# Substitutions in a minibinder against an Actinomycetes monooxygenase

The target is a monooxygenase from Actinomycetes.

Target sequence: MSAAESAMSSGESVGPVLHATPFARTVISAIRDENEQVVVQDEGAYLRVLAPRICRLSRAGLEAATGVAVRFPGELEVVMSSFTGIMQLTEDDAVWRLAGEPS

Starting binder sequence: MEEDGVRIYMKPVGAYIGQLGNVIFIIYVLLRDLKTGKEEEMHHLIPIPIEELPNWKRIFREKLEEARNFYIQDFIRRR

The predicted pose of the binder on its target:
């Protein structure tokens, strides 16, 4: 783990941890498209996604990445094993943020 | 190698009905490195399919123990 990754994961990084499936890798692609500073730690069975202070994923972005309609947030819910930060899920968006951060 | 350098606290803090037929339990997790005092917080998800609710207590206990063991080992690896 790099020093930058340790600092992000220990204090101010947020995001989901996903079971390592092909769909999860597409979720990660969509997250990278919507967020500027995304670190992904591939742990074999799990993919840990970390962004500084806020991580966003939209249904529209995910559907663009898959090329097909997605049952959102349902398909995310079954692939996500855990998350860091405060999570807010709607039909259209998933957002992970540090406590006290504005939406 | 001993796991005693790490303490973990886990507390159920909520549950909701997911879109795809699961009850999703949300578990607050706090990890502490006993040597450095550093802490890490996260939330773990335990999905239980609605059709398995008659056995939910056993399933929940098993999944919670699995999570406990996973987070301790993962924290040790990452520190």
């Amino acid at each position: 783990m790099s020093a930058a990754e340790s600092a992000m994961s220990s204090g101010e990084s947020v995001g989901p941890v996903l079971h390592a499936t092909p769909f999860a890798r597409t979720v990660i692609s969509a997250i990278r498209d919507e967020n500027e500073q995304v670190v992904v730690q591939d742990e074999g069975a799990y993919l840990r996604v970390l962004a500084p202070r806020i991580c966003r994923l939209s249904r529209a972005g995910l559907e663009a990445a898959t090329g097909v309609a997605v049952r959102f947030p349902g398909e995310l819910e079954v692939v996500m094993s855990s998350f860091t930060g405060i999570m807010q899920l709607t039909e259209d968006d998933a957002v992970w943020r540090l406590a006290g951060e504005p939406s | 190698m001993e796991e005693d350098g790490v303490r973990i606290y886990m507390k159920p803090v909520g549950a909701y009905i997911g879109q795809l037929g699961n009850v999703i339990f949300i578990i607050y997790v706090l990890l502490r490195d006993l040597k450095t005092g550093k802490e890490e917080e996260m939330h773990h998800l335990i999905p239980i399919p609605i059709e398995e609710l008659p056995n939910w207590k056993r399933i929940f206990r098993e999944k919670l123990e699995e999570a406990r063991n996973f987070y301790i080992q993962d924290f040790i690896r990452r520190r």

All structures and binding effects described here come from computation rather than measurement.

## G18T and Q19D

Per the model, binding after G18T and Q19D falls far below that of the parent, here the starting design. In the parent's first strand, Gly18 grazes target Glu77, while Gln19 hydrogen-bonds to the backbone of target Phe72 and Gly74. The mutant has no reliable pose, but aspartate cannot donate such bonds and may repel Glu77.

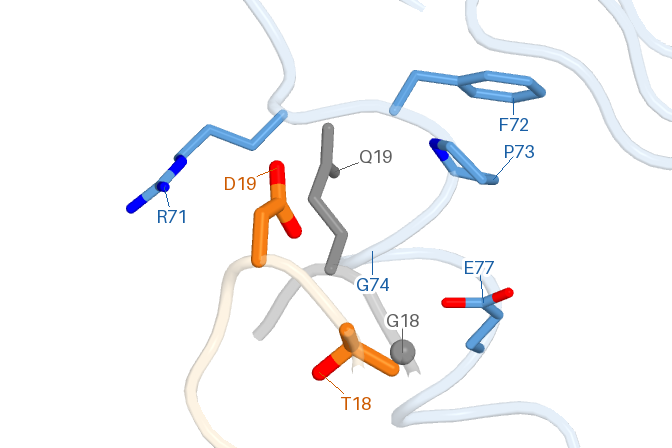
Q19D and G18T near target Phe72, Gly74 and Glu77, with old side chains gray, new ones orange and target residues blue. Each close-up shows one of several predicted models, with close polar atoms joined by dashes; the discussion ignores those that don't recur across predictions.

## L45H and Y71H

With L45H and Y71H, the binder is predicted to hold the target far less firmly. The parent's Leu45, in the third strand, pairs with the backbone of target Ser81 and rests against Met80; its helix residue Tyr71 hydrogen-bonds to target Ser82. A polar histidine may suit Met80 poorly, although the mutant cannot be placed with confidence.

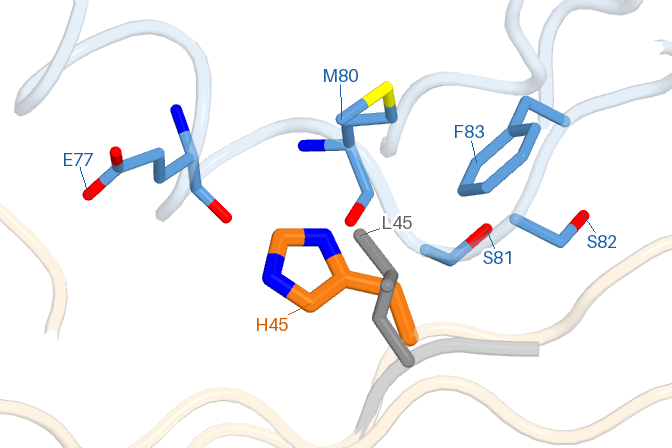
L45H beside target Met80, Ser81 and Phe83.

## L20A and H43Y

With L20A and H43Y in place, the binder underperforms the parent in the prediction. The parent's loop residue Leu20 lies against target Arg71, Gly74 and Glu75, and its third-strand His43 pairs with target Phe83. The mutant's pose is uncertain, though alanine plausibly gives up the loop's packing.

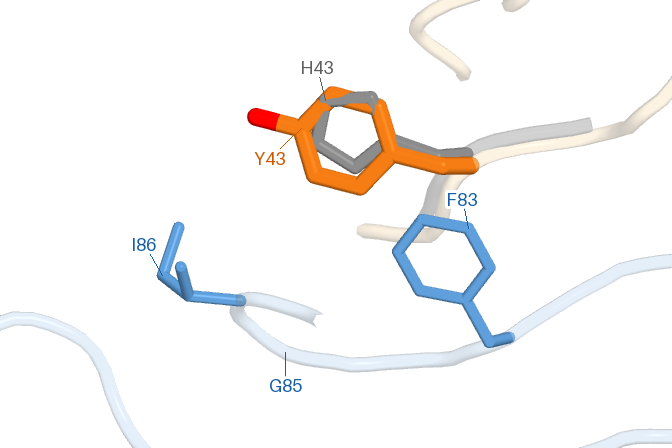
H43Y beside target Phe83, Gly85 and Ile86.

## L45N and F70L

Following L45N and F70L, the modelled complex is less stable. In the parent, Leu45 meets target Met80 and the helix residue Phe70 meets target Tyr46. Making one polar and the other smaller could weaken either hydrophobic contact, but no dependable pose shows which.

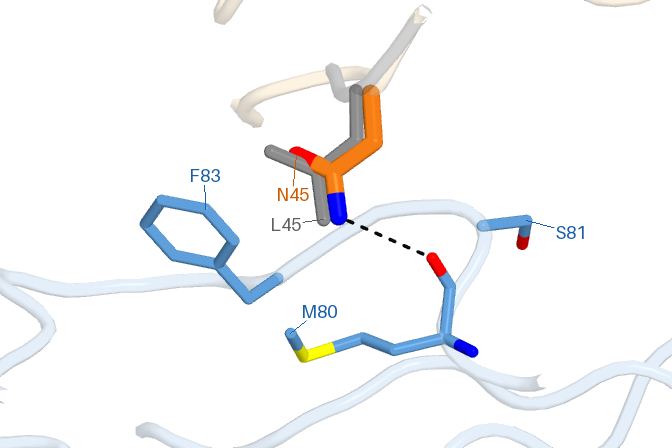
L45N beside target Met80, Ser81 and Phe83.

## N22F and I24Y

Predicted binding moves upward after N22F and I24Y, and this mutant becomes the parent. Both sit in the binder's second strand. Phe22 only brushes target Val78, as asparagine did, and Tyr24 takes over isoleucine's contact with target Glu77. The larger rings may cover this target helix better, though their contributions are not separated here.

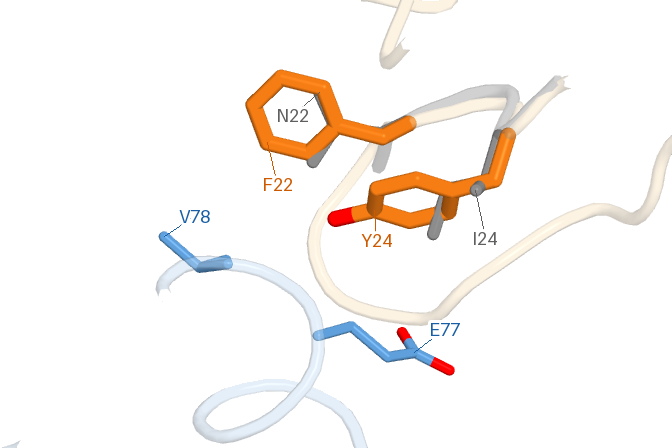
I24Y and N22F beside target Glu77 and Val78.

## Y16L and Y71F

With Y16L and Y71F, the binder is expected to hold the target about as firmly as the parent, which is retained. Binder Leu16, in the first strand, still touches target Glu77 but lacks tyrosine's hydrogen bond to it. Binder Phe71 loses the bond to target Ser82, and binder Gln19 its bond to target Phe72. These bonds appear dispensable here.

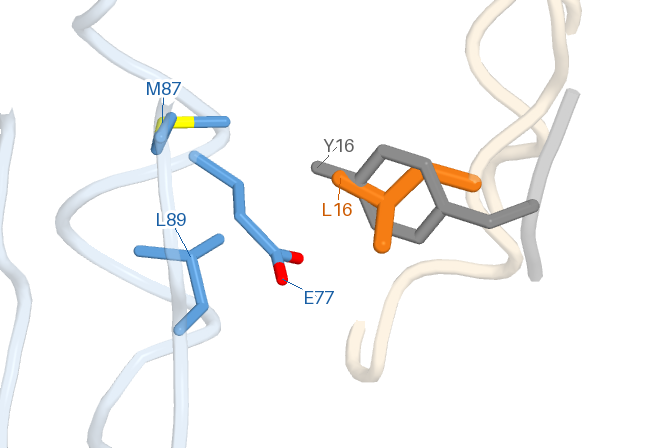
Y16L beside target Glu77, Met87 and Leu89.

## F22M and E41Q

With F22M and E41Q in place, the binder falls short of the parent in the model. Binder Met22 loses phenylalanine's faint contact with target Val78, while third-strand position 41 skims target Thr84 before and after. Such marginal contacts do not explain the decline.

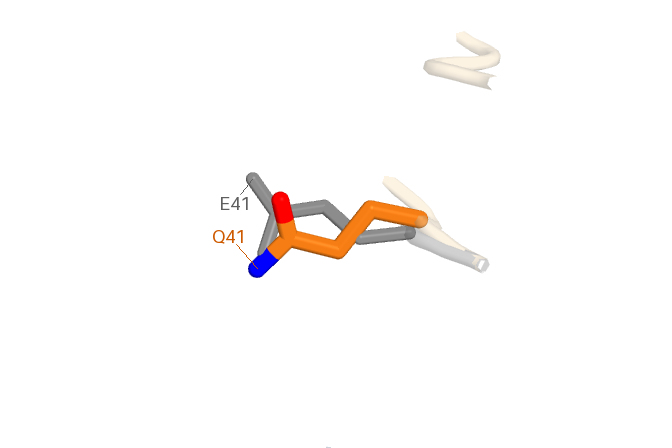
E41Q, with no target residue near enough to be drawn.

## Y24R and R78W

Following Y24R and R78W, the computed complex is much less stable. Binder Arg24 adds a salt bridge to target Glu77. On the binder's helix, Trp78 removes a positive charge near target Arg48 and hydrogen-bonds to target Glu43, while binder Glu40 gains a bridge to Arg48. However, binder Arg77 loses its bridge to Glu43, and binder Leu20 leaves target Glu75. These losses, or that of the tyrosine ring, may outweigh the new polar contacts.

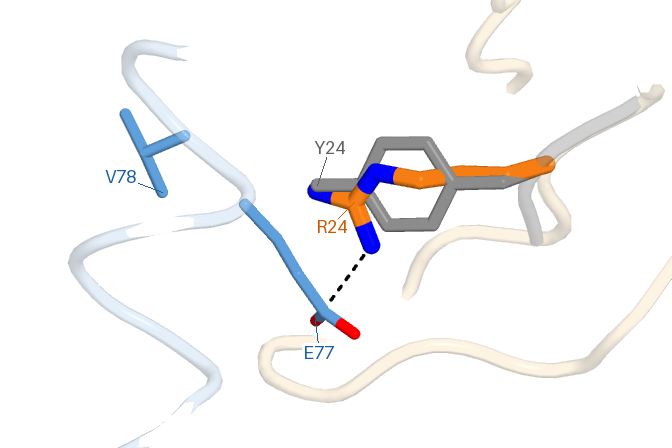
Y24R beside target Glu77 and Val78.

## H43Y and I46L

Per the model, binding rises after H43Y and I46L, and both are carried forward into the new parent. Binder Tyr43 keeps the backbone pairing and packing with target Phe83 but drops histidine's hydrogen bond to Gly85. In the same strand, position 46 has no lasting target contact either way, and Leu45 stops touching target Met80 and Phe83. Tyrosine may suit the aromatic Phe83 better, but the contacts alone do not account for the gain.

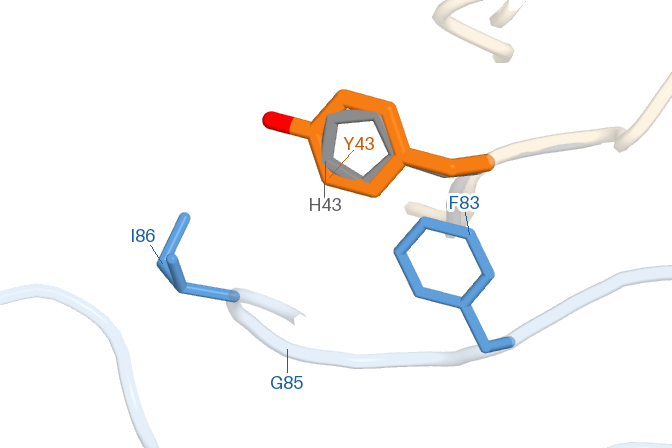
H43Y near target Phe83, Gly85 and Ile86.

## Y24I and Y43H

With Y24I and Y43H, the binder's predicted hold on the target is far weaker. Both restore starting residues. Binder Ile24 loses contact with target Glu77, while His43 keeps the contacts with target Phe83. Binder Leu45 gains packing against target Met80, Ser81 and Ser82, which apparently cannot make up for removing both tyrosines.

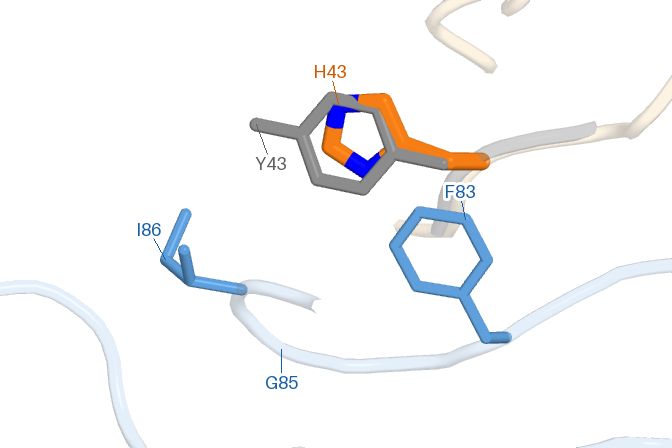
Y43H beside target Phe83, Gly85 and Ile86.

## F22G and Y71F

With F22G and Y71F in place, the binder roughly matches the parent in the prediction and does not replace it. Binder Gly22 gives up the slight contact with target Val78, Phe71 just reaches target Ser82, and Leu45 regains target Met80 and Phe83. Neither the ring at 22 nor the hydroxyl at 71 seems essential.

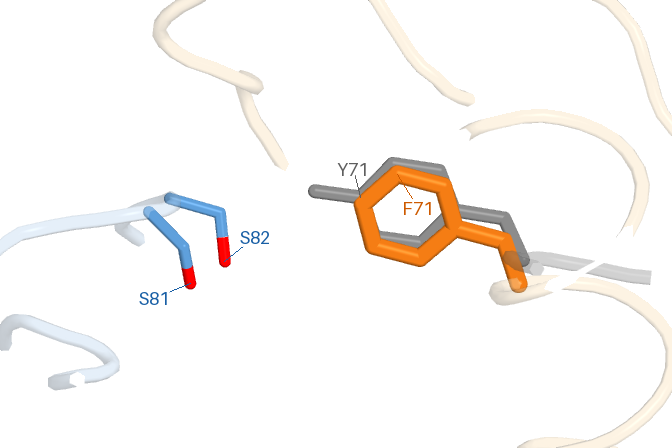
Y71F beside target Ser81 and Ser82.

## E3V and Y24I

Following E3V and Y24I, the complex is predicted to be less stable. Binder position 3, in a loop, makes no persistent target contact with either side chain, whereas Ile24 again loses target Glu77. Removing Tyr24 is therefore the likelier cause, and added packing by binder Leu45 does not offset it.

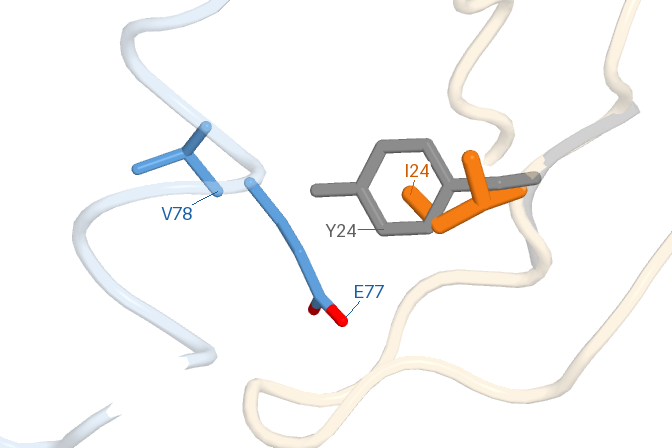
Y24I beside target Glu77 and Val78.

## Y24I and Y71H

Computed binding moves downward after Y24I and Y71H. Binder Ile24 only grazes target Glu77, and His71, like tyrosine, makes little contact with target Ser82. Binder Leu45 and Arg78 both gain packing, so the decline again suggests that isoleucine covers Glu77 less well than tyrosine, although His71 may contribute.

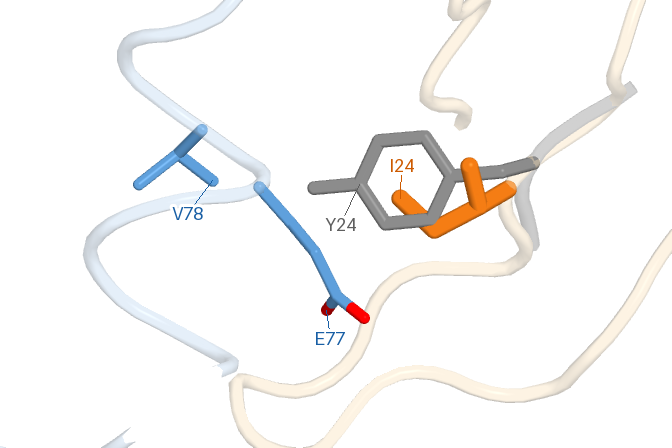
Y24I near target Glu77 and Val78.

## Y43W and L45Y

With Y43W and L45Y, the modelled binder holds the target much less firmly. Both backbone pairings survive, binder Trp43 extends its packing to target Gly85, and binder Tyr45 presses against target Glu77, Met80, Ser81, Phe83 and Met87. Binder Tyr71 also recovers its bond to target Ser82. The added contacts leave the loss unexplained, though the bulkier rings may crowd the paired strands.

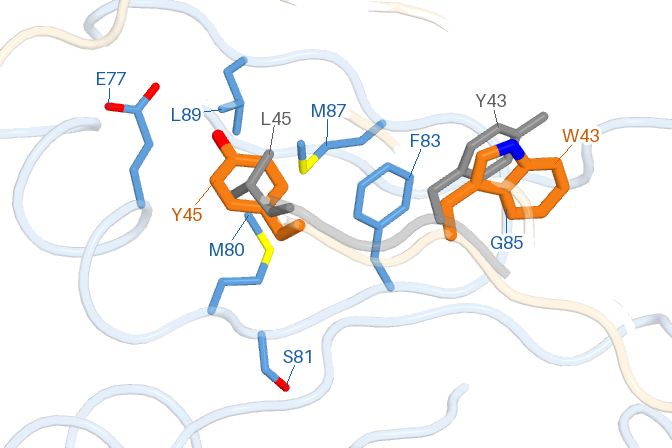
L45Y and Y43W beside target Glu77, Met80, Phe83, Gly85 and Met87.

## L20F and Y24I

With L20F and Y24I in place, the binder is predicted to underperform the parent by a wide margin. The parent's Leu20 fits against target Arg71, Gly74 and Glu75, and its Tyr24 against Glu77; the mutant has no trustworthy pose. The drop exceeds that of Y24I with E3V, suggesting that phenylalanine fits the loop site poorly.

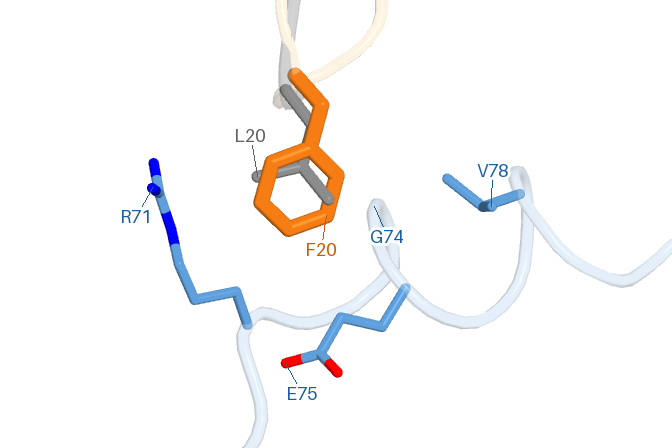
L20F beside target Arg71, Gly74, Glu75 and Val78.

## E41F and F70W

Following E41F and F70W, the modelled complex loses stability. Binder Phe41 hardly reaches target Thr84, Trp70 keeps phenylalanine's contact with target Tyr46, and Leu45 regains target Met80 and Phe83. Neither larger side chain finds a new partner, and the contacts offer no clear cause for the loss.

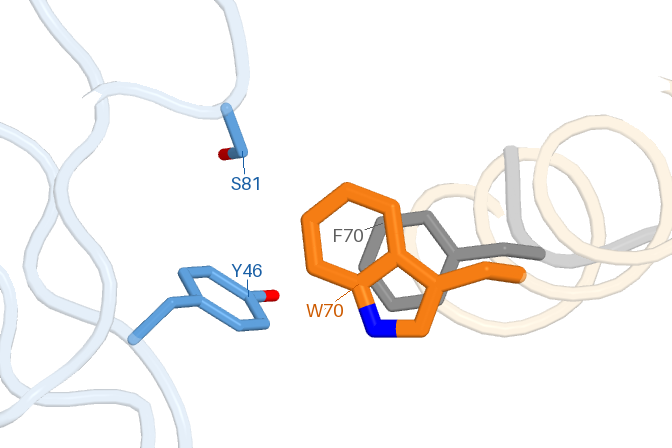
F70W beside target Tyr46 and Ser81.

## E3V and L20A

Per the model, binding after E3V and L20A drops below the parent's. Binder position 3 still has no stable target contact, while Ala20 loses leucine's packing against target Arg71, Gly74 and Glu75. Alanine is probably too short to reach this surface.

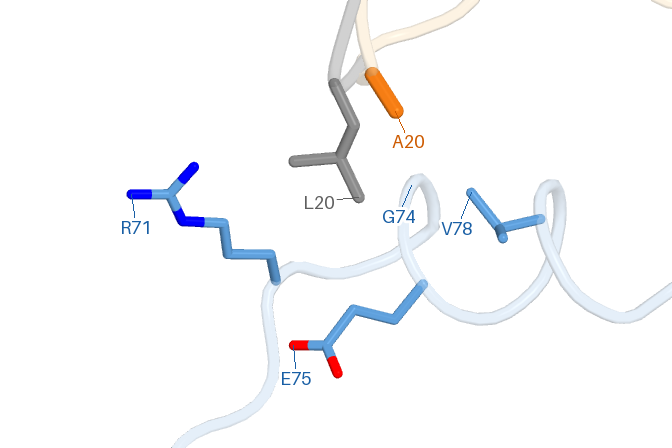
L20A beside target Arg71, Gly74, Glu75 and Val78.

## F22W and F70D

With F22W and F70D, the binder is expected to hold the target less firmly. Binder Trp22 only brushes target Val78, as phenylalanine did, but Asp70 loses target Tyr46. Trading that aromatic contact for a small charged group is the more plausible cause, despite renewed packing by binder Leu45.

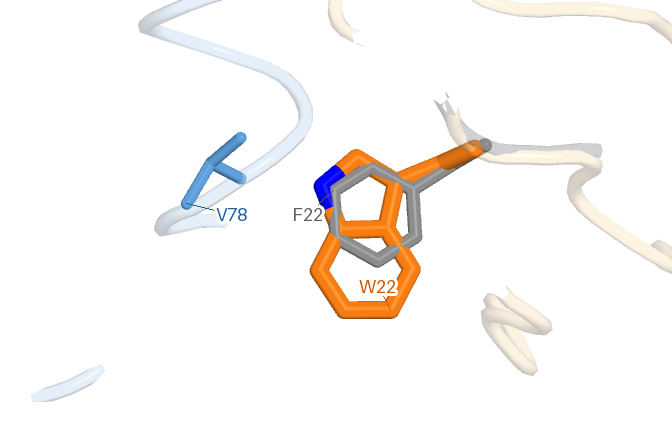
F22W beside target Val78.

## Y16E and Q19D

With Y16E and Q19D in place, the binder trails the parent in the prediction. Binder Glu16 replaces tyrosine's hydrogen bond and packing at target Glu77 with a like charge. Binder Asp19 keeps a bond to the backbone of target Gly74 and gains a salt bridge to Arg71, but it also lies near Glu77. Repulsion probably outweighs the new bridge.

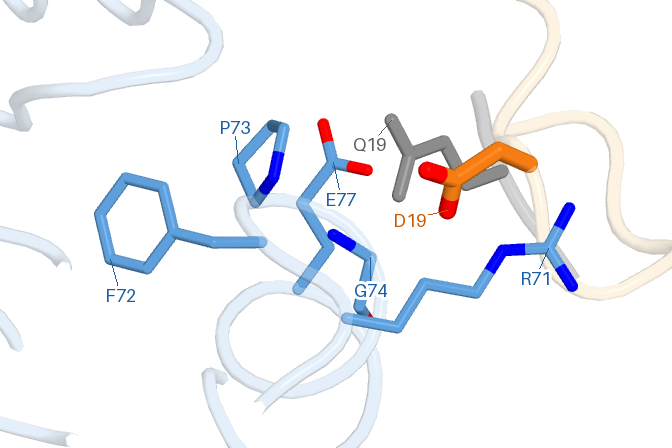
Q19D beside target Arg71, Gly74 and Glu77.

## The final design: N22F, I24Y, H43Y and I46L

The best design carries these four substitutions. It is predicted to bind far better than the starting design, and its interface is modelled with confidence.

Final binder sequence: MEEDGVRIYMKPVGAYIGQLGFVYFIIYVLLRDLKTGKEEEMYHLLPIPIEELPNWKRIFREKLEEARNFYIQDFIRRR

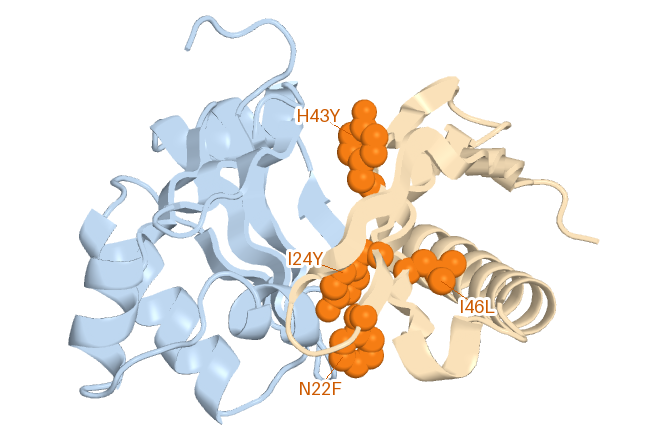
The whole final complex, with the target pale blue, the binder pale orange and the side chains changed from the start as orange spheres.

## What the target wants from a binder

The predictions favor a binder strand that pairs, through positions 43 and 45, with the backbone of target Phe83 and Ser81, supported by a hydrogen bond from binder His44. Tyrosine at 43 and leucine at 45 are the best combination tried. Against the target helix, they favor binder Tyr24 on Glu77, a medium-sized aliphatic Leu20, and a neutral, polar Gln19. On the binder's helix, Phe70 meets target Tyr46 and Arg77 bridges to target Glu43. Leucine at 16, glycine at 22 and phenylalanine at 71 appear tolerated.

The predictions disfavor mutants with acidic residues near target Glu77, isoleucine or arginine at binder position 24, alanine or phenylalanine at 20, polar or bulky residues at 45, or any tested replacement for Phe70. Because every mutant carries two substitutions, these preferences remain inferences. Extra contacts, even salt bridges, do not by themselves signal better predicted binding.